A histidine on an exposed strand, flanked by acidic residues, lay at the centre of the site on the target, a biotin/lipoyl attachment domain-containing protein from Halobacteria. All structures were predicted, and each binding outcome was computed from them rather than measured.

Target sequence: MAGNDHLEINTADVWPEDTDENEGVVSNWFTSEGSQVEEGDTLCEIQVEKVSVDVPAPAAGTVHEIVCAEDDEFERGDILAVLEAA

Starting nanobody (VHH), numbered sequentially along the chain: QVQLVESGGGLVQPGGSLRLSCAASGFTLSRRVMSWVRQAPGEGFEWVSSILPSGEIFDGDSAKGRFTTSRDDAKNTLYLQMSNLQPEDTGVYYCATGSRSSLGSENASWGQGTQVTVSS

The two are predicted to dock like this:
Amino acid sequence: MAGNDHLEINTADVWPEDTDENEGVVSNWFTSEGSQVEEGDTLCEIQVEKVSVDVPAPAAGTVHEIVCAEDDEFERGDILAVLEAA
Amino acid sequence: QVQLVESGGGLVQPGGSLRLSCAASGFTLSRRVMSWVRQAPGEGFEWVSSILPSGEIFDGDSAKGRFTTSRDDAKNTLYLQMSNLQPEDTGVYYCATGSRSSLGSENASWGQGTQVTVSS
């Protein structure tokens, strides 16, 4: 059997409506690599312009790899992390 | 503009080898999960492998022991080295952004594919 799936945590999926801004920054991570999470758990908080966005886990699983650390800047469509779904 | 272009396909005899390339432009390959996917004539898509931003590789059943995925970050190019090819490996090989389950999403980008034909 192939292993578990490796889901991208993509900023495009959580981008605020009604903004022309294309950049954001990671404010805080609430989980770390190796952490187990449930669907809907807040993984991190990002800031786009003046909007803070909580980024939820799309499924239960393990935070496999953090791609953008706290204070890292990113563009819309960059991934923040890879989740290994159970 | 995001683009993925596969190359390196061709006709080989059973037991043969091929190396496929996927040149990316408009984004950095190493910041995404990237996958190889194939489609045999008249069949659905079959996930072949994925490589994570860290470089960690996950192989599907068809790839284990015979295919090796790699990435050259300086050239922004993904590779699939195939060995011991058999007729059932015949199909169109695509590279795409995303993992196995996310390949059908609106955010996935796909190349046009490169044909691999294994025939005596």
């Amino acid at each position: 059997m192939a292993g578990n799936d490796h889901l991208e945590i993509n900023t495009a999926d959580v981008w605020p409506e009604d903004t022309d801004e294309n950049e954001g920054v990671v404010s805080n991570w609430f989980t770390s690599e190796g952490s187990q999470v449930e669907e809907g758990d807040t993984l991190c908080e990002i800031q786009v312009e003046k909007v803070s966005v909580d980024v939820p886990a799309p499924a239960a699983g393990t935070v496999h790899e953090i791609v953008c650390a706290e204070d890292d800047e990113f563009e819309r469509g960059d991934i923040l992390a890879v989740l290994e779904a159970a | 503009q995001v683009q993925l272009v596969e190359s390196g396909g061709g006709l080989v005899q059973p037991g043969g080898s091929l190396r496929l390339s996927c040149a990316a432009s408009g984004f950095t390959l190493s910041r995404r999960v990237m996958s190889w996917v194939r489609q045999a004539p008249g069949e659905g898509f079959e996930w072949v492998s994925s490589i994570l931003p860290s470089g960690e590789i996950f192989d599907g059943d068809s790839a284990k022991g015979r295919f090796t995925t790699s990435r050259d970050d300086a050239k922004n190019t993904l590779y699939l080295q195939m060995s011991n090819l058999q007729p059932e490996d015949t199909g169109v090989y695509y590279c795409a952004t995303g993992s196995r389950s996310s390949l059908g999403s609106e955010n996935a980008s796909w190349g046009q594919g490169t044909q691999v034909t294994v025939s005596s």

At the start, binder L52, F58 and S99 surrounded that histidine, H6. The binder's CDR1 loop met target E8, CDR2 lay across target H64, E65, V67 and V82, and CDR3 reached target D5 and D13.

## Position 54

Substituting S to E at position 54, in CDR2, made predicted affinity fall sharply. The serine had hydrogen-bonded to target E65 through both backbone and side chain, whereas the variant could not be placed reliably. A longer, negative side chain was probably repelled by E65.

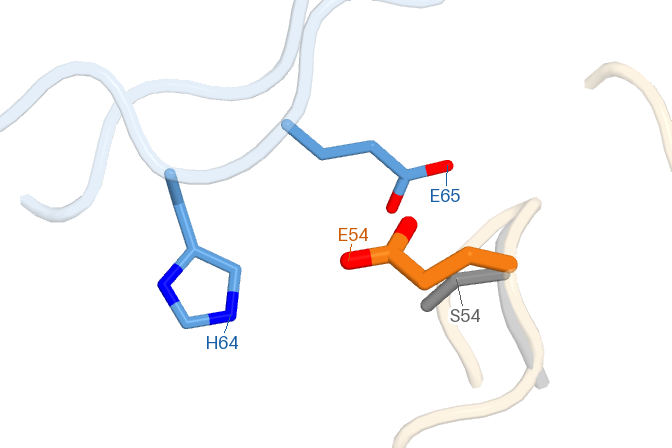
S to E at position 54, overlaid on the earlier pose, with the old side chain gray, the new one orange and target H64 and E65 blue. Only one of the repeated predictions is pictured each time, with dashes for its possible hydrogen bonds; the description keeps to bonds found in a majority of the models.

## Position 58

With H in place of F at position 58, in CDR2, predicted affinity fell. The phenyl ring had rested against target H6, but the more polar histidine only grazed target E45, and the binder sat differently. This suggested that a nonpolar contact with H6 helped set the pose.

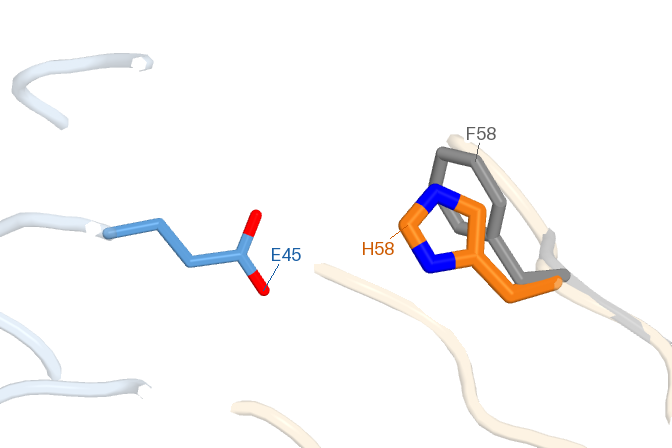
F to H at position 58 near target E45, with the old binder overlaid on the new pose.

## Position 31

Predicted affinity rose with R to K at position 31, in CDR1, and this variant became the running best. Arginine had brushed target V67, C68, D78 and I79; lysine kept the positive charge and brushed only D78 and I79. These marginal contacts did not explain the gain.

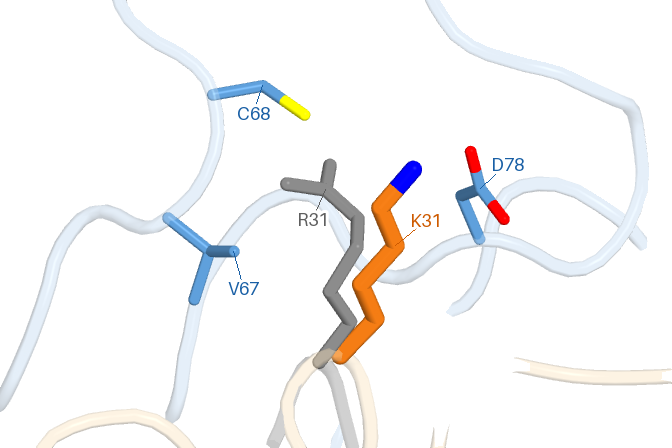
R to K at position 31, with target V67, C68 and D78.

## Position 58 again

F to L at position 58 left predicted affinity about level and was not kept. Leucine still lay against target H6, so that contact apparently needed no aromatic ring. Elsewhere, binder L52 lost target H6, P53 lost target V82, and R100 lost its hydrogen bond to target G3, while binder E56 approached the like-charged target E65.

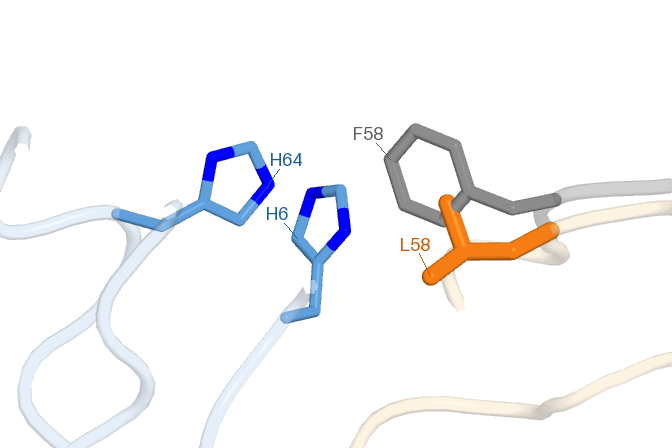
F to L at position 58, with target H6 and H64.

## Positions 52 and 99

Combining L to V at position 52, in CDR2, with S to N at position 99, in CDR3, brought a large fall in predicted affinity. L52 had covered target H6 and V82, and S99 had hydrogen-bonded to target D5 and the H6 backbone. No dependable pose emerged, and this variant could not separate the two effects.

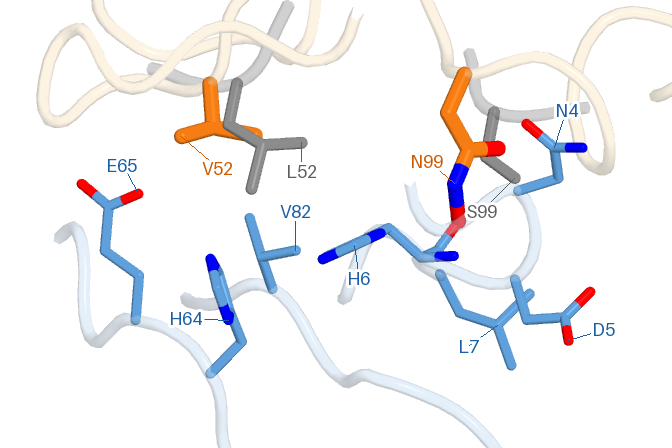
L to V at position 52 and S to N at position 99, with target residues including D5, H6 and V82.

## Positions 33 and 54

Predicted affinity fell when V to M at position 33, in CDR1, accompanied S to N at position 54. Methionine kept the backbone hydrogen bond to target E8 and spread onto target H6, L7 and V82. Asparagine kept the backbone bond to target E65 but lost the side-chain one. Binder L52, R100 and S101 also lost contacts, perhaps because added bulk at either position shifted the loops.

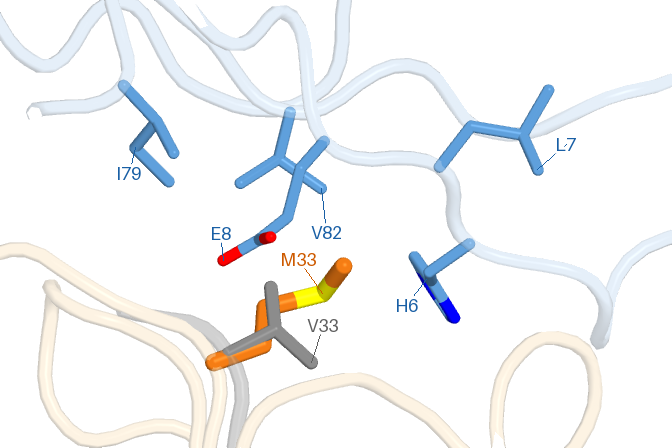
V to M at position 33, with target H6, L7, E8, I79 and V82.

## Position 52

L to A at position 52 lowered predicted affinity steeply. Leucine had spanned target H6 and V82, and without it the binder found no convincing placement. A methyl group was probably too small to fill that space.

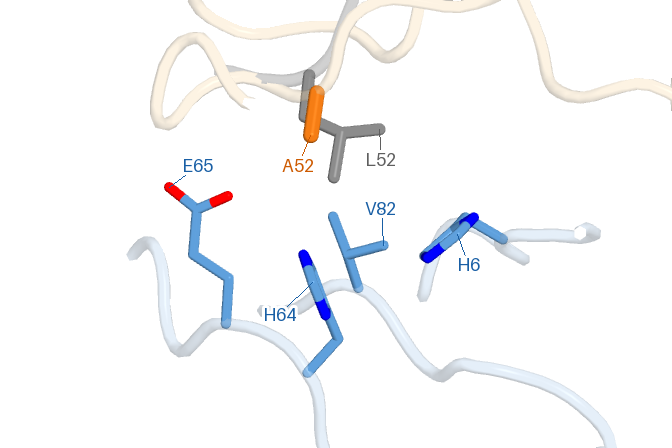
L to A at position 52, with target H6, H64, E65 and V82.

## Position 99

On its own, S to N at position 99 caused predicted affinity to fall. Asparagine preserved the hydrogen bonds to target D5 and the H6 backbone and leaned on H6, but binder S101 lost its backbone bond to D5, possibly displaced by the larger neighbour. The fall was milder than in the earlier pair, implying that valine at position 52 had added to that loss.

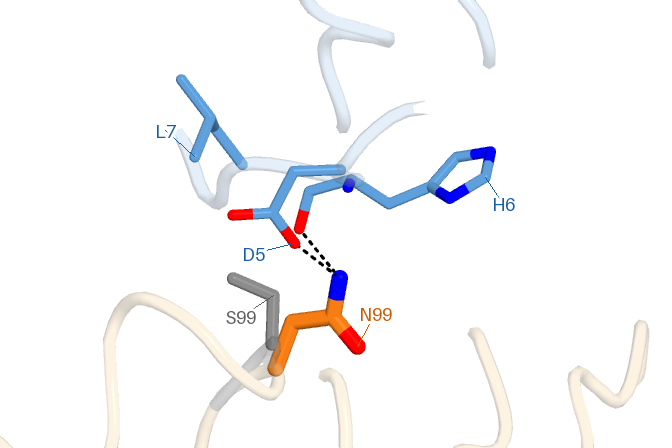
S to N at position 99, with target D5, H6 and L7.

## Positions 58 and 99

F to L at position 58 together with S to T at position 99 raised predicted affinity, and both joined K31 in the running best. L58 stayed against target H6. Threonine gave up the hydrogen bond to target D5, kept that to the H6 backbone and nestled against target H6 and L7. Binder S101 gained contact with D5 and a bond to the H6 backbone, although binder L52 left target H6 and V82. Since L58 alone had been neutral, threonine's extra methyl group was the likely source of the gain, perhaps in concert with the leucine.

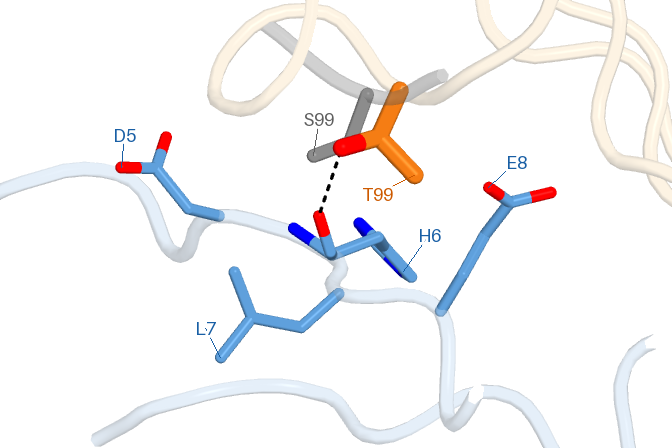
S to T at position 99, with target D5, H6, L7 and E8.

## Positions 33 and 101

A large fall in predicted affinity followed V to K at position 33 with S to H at position 101, in CDR3. V33 had sat against target E8, and S101 had engaged target D5 and the H6 backbone. The variant had no trustworthy pose. Either larger side chain may have crowded the strand, despite lysine's complementary charge.

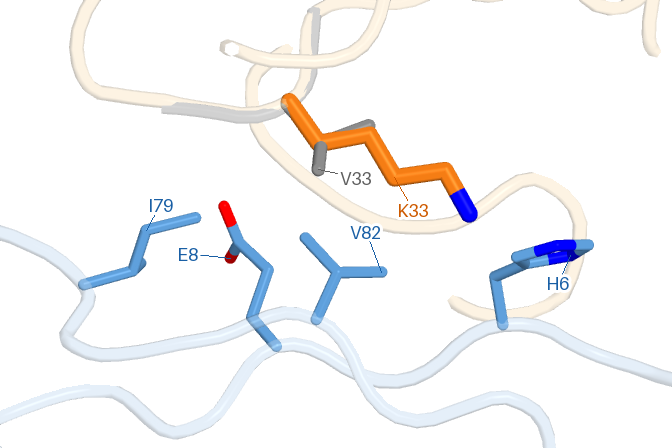
V to K at position 33, overlaid on the earlier pose, with target H6, E8, I79 and V82.

## Position 30

After S to R at position 30, in CDR1, predicted affinity rose, giving a new running best. Neither residue touched the target consistently, but the adjacent binder K31 gained a backbone-to-backbone hydrogen bond with target I79. Arginine may have acted indirectly, by adjusting the loop or adding positive charge near an acidic surface.

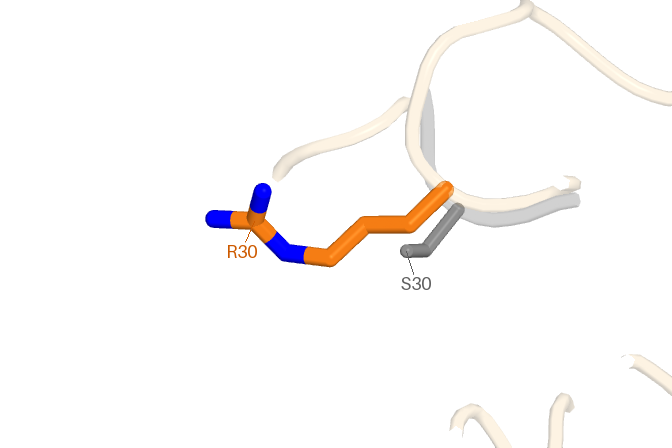
S to R at position 30, with no target residue near enough to draw.

## Positions 32 and 33

Predicted affinity fell far below the running best with R to Y at position 32 and V to N at position 33. Both original CDR1 residues had held target E8, R32 by a salt bridge and V33 by packing and a backbone hydrogen bond. The variant's placement was uncertain. Loss of the charge, a polar group replacing valine, or both could have been responsible.

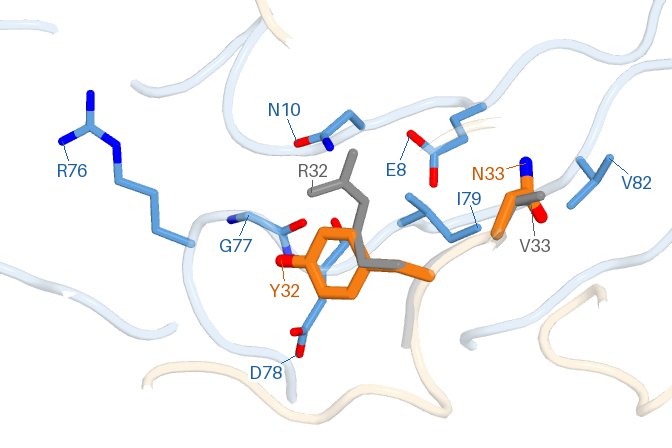
R to Y at position 32 and V to N at position 33, overlaid on the earlier pose, with target residues including E8, N10 and I79.

## Position 101

S to E at position 101 made little difference to predicted affinity, and serine was retained. Glutamate preserved the packing against target D5 and the hydrogen bond to the target H6 backbone, while binder T99 lost touch with target L7. The preserved contacts apparently sufficed despite a like charge beside D5.

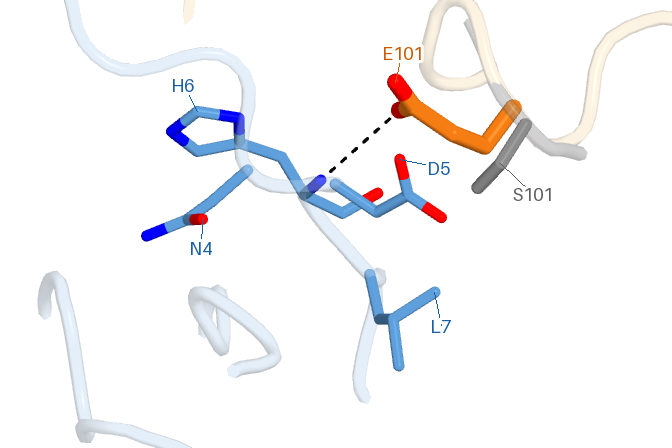
S to E at position 101, with target N4, D5, H6 and L7.

## Position 31 again

Reverting K to R at position 31 left predicted affinity essentially unchanged, so lysine stayed. Arginine kept the contacts with target D78 and I79, adding a salt bridge to D78 and a hydrogen bond to the target E73 backbone, without evident benefit. Lysine's earlier advantage thus seemed to depend on the surrounding sequence, which now included R30, L58 and T99.

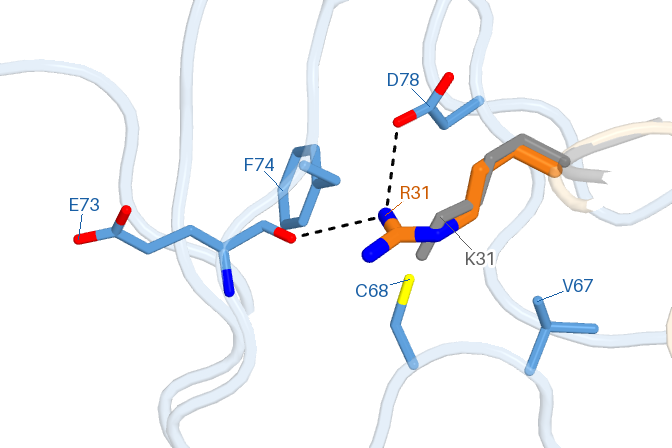
K to R at position 31, with target V67, C68, E73, F74 and D78.

## Position 53

P to L at position 53, in CDR2, produced a steep fall in predicted affinity. Proline had fitted against target V67 and I79, and the variant yielded no reliable complex. Because leucine is also nonpolar, proline's compact shape or its restraint of the loop probably mattered.

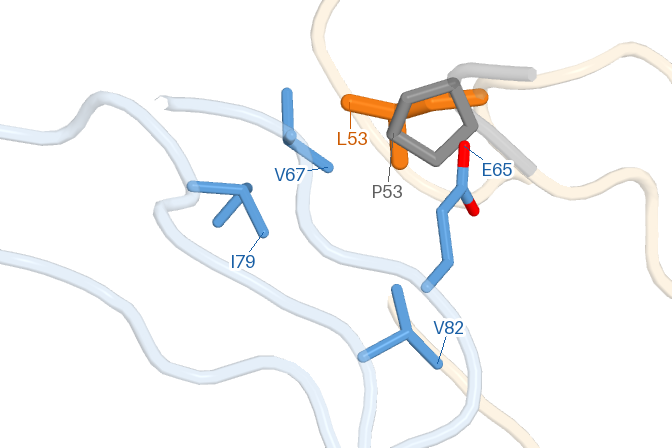
P to L at position 53, with target E65, V67, I79 and V82.

## Positions 52 and 99 again

When L to I at position 52 was paired with T to D at position 99, predicted affinity fell heavily. Isoleucine touched target V82 where leucine had touched target E65. Aspartate stayed against target H6 and L7, but its hydrogen bond moved from the backbone of H6 to that of target E8, bringing negative charges together. Binder K31 lost target D78 and I79, and binder S54 lost its side-chain bond to E65. Repulsion was a plausible cause, though neither substitution was tested alone.

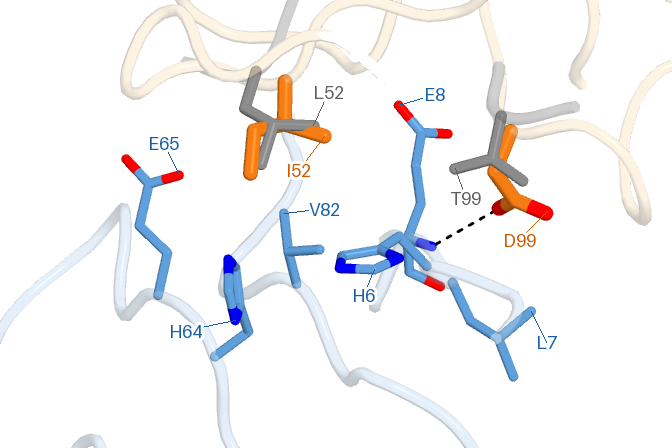
L to I at position 52 and T to D at position 99, with target residues including H6, E8, E65 and V82.

## The overall best and the target's preferences

The best design carried S to R at position 30, R to K at position 31, F to L at position 58 and S to T at position 99. Its predicted affinity was far above that of the start, and its interface was modelled with confidence.

Final sequence: QVQLVESGGGLVQPGGSLRLSCAASGFTLRKRVMSWVRQAPGEGFEWVSSILPSGEILDGDSAKGRFTTSRDDAKNTLYLQMSNLQPEDTGVYYCATGTRSSLGSENASWGQGTQVTVSS

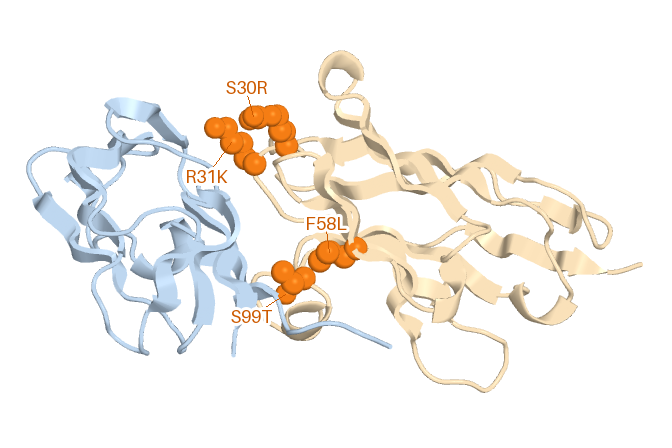
The final complex, with the target pale blue, the binder pale orange and side chains that differ from the start as orange spheres.

The predictions favored a close fit along the target strand from H6 to E8: a nonpolar residue at binder position 58, threonine at 99 alongside L58, and retention of the positive R32 and compact V33 at E8, although these last two were only changed in pairs. In CDR2 they favored leucine at 52, proline at 53 against target V67 and I79, and a small hydrogen-bonding serine at 54 facing target E65. At the rim, arginine at 30 helped, position 31 ultimately accepted either lysine or arginine, and 101 tolerated glutamate.

They disfavored shrinking position 52, leucine at 53, glutamate at 54, histidine at 58 and asparagine at 99, as well as every pair that replaced V33 or placed aspartate at 99. Extra contacts alone did not ensure a rise in predicted affinity.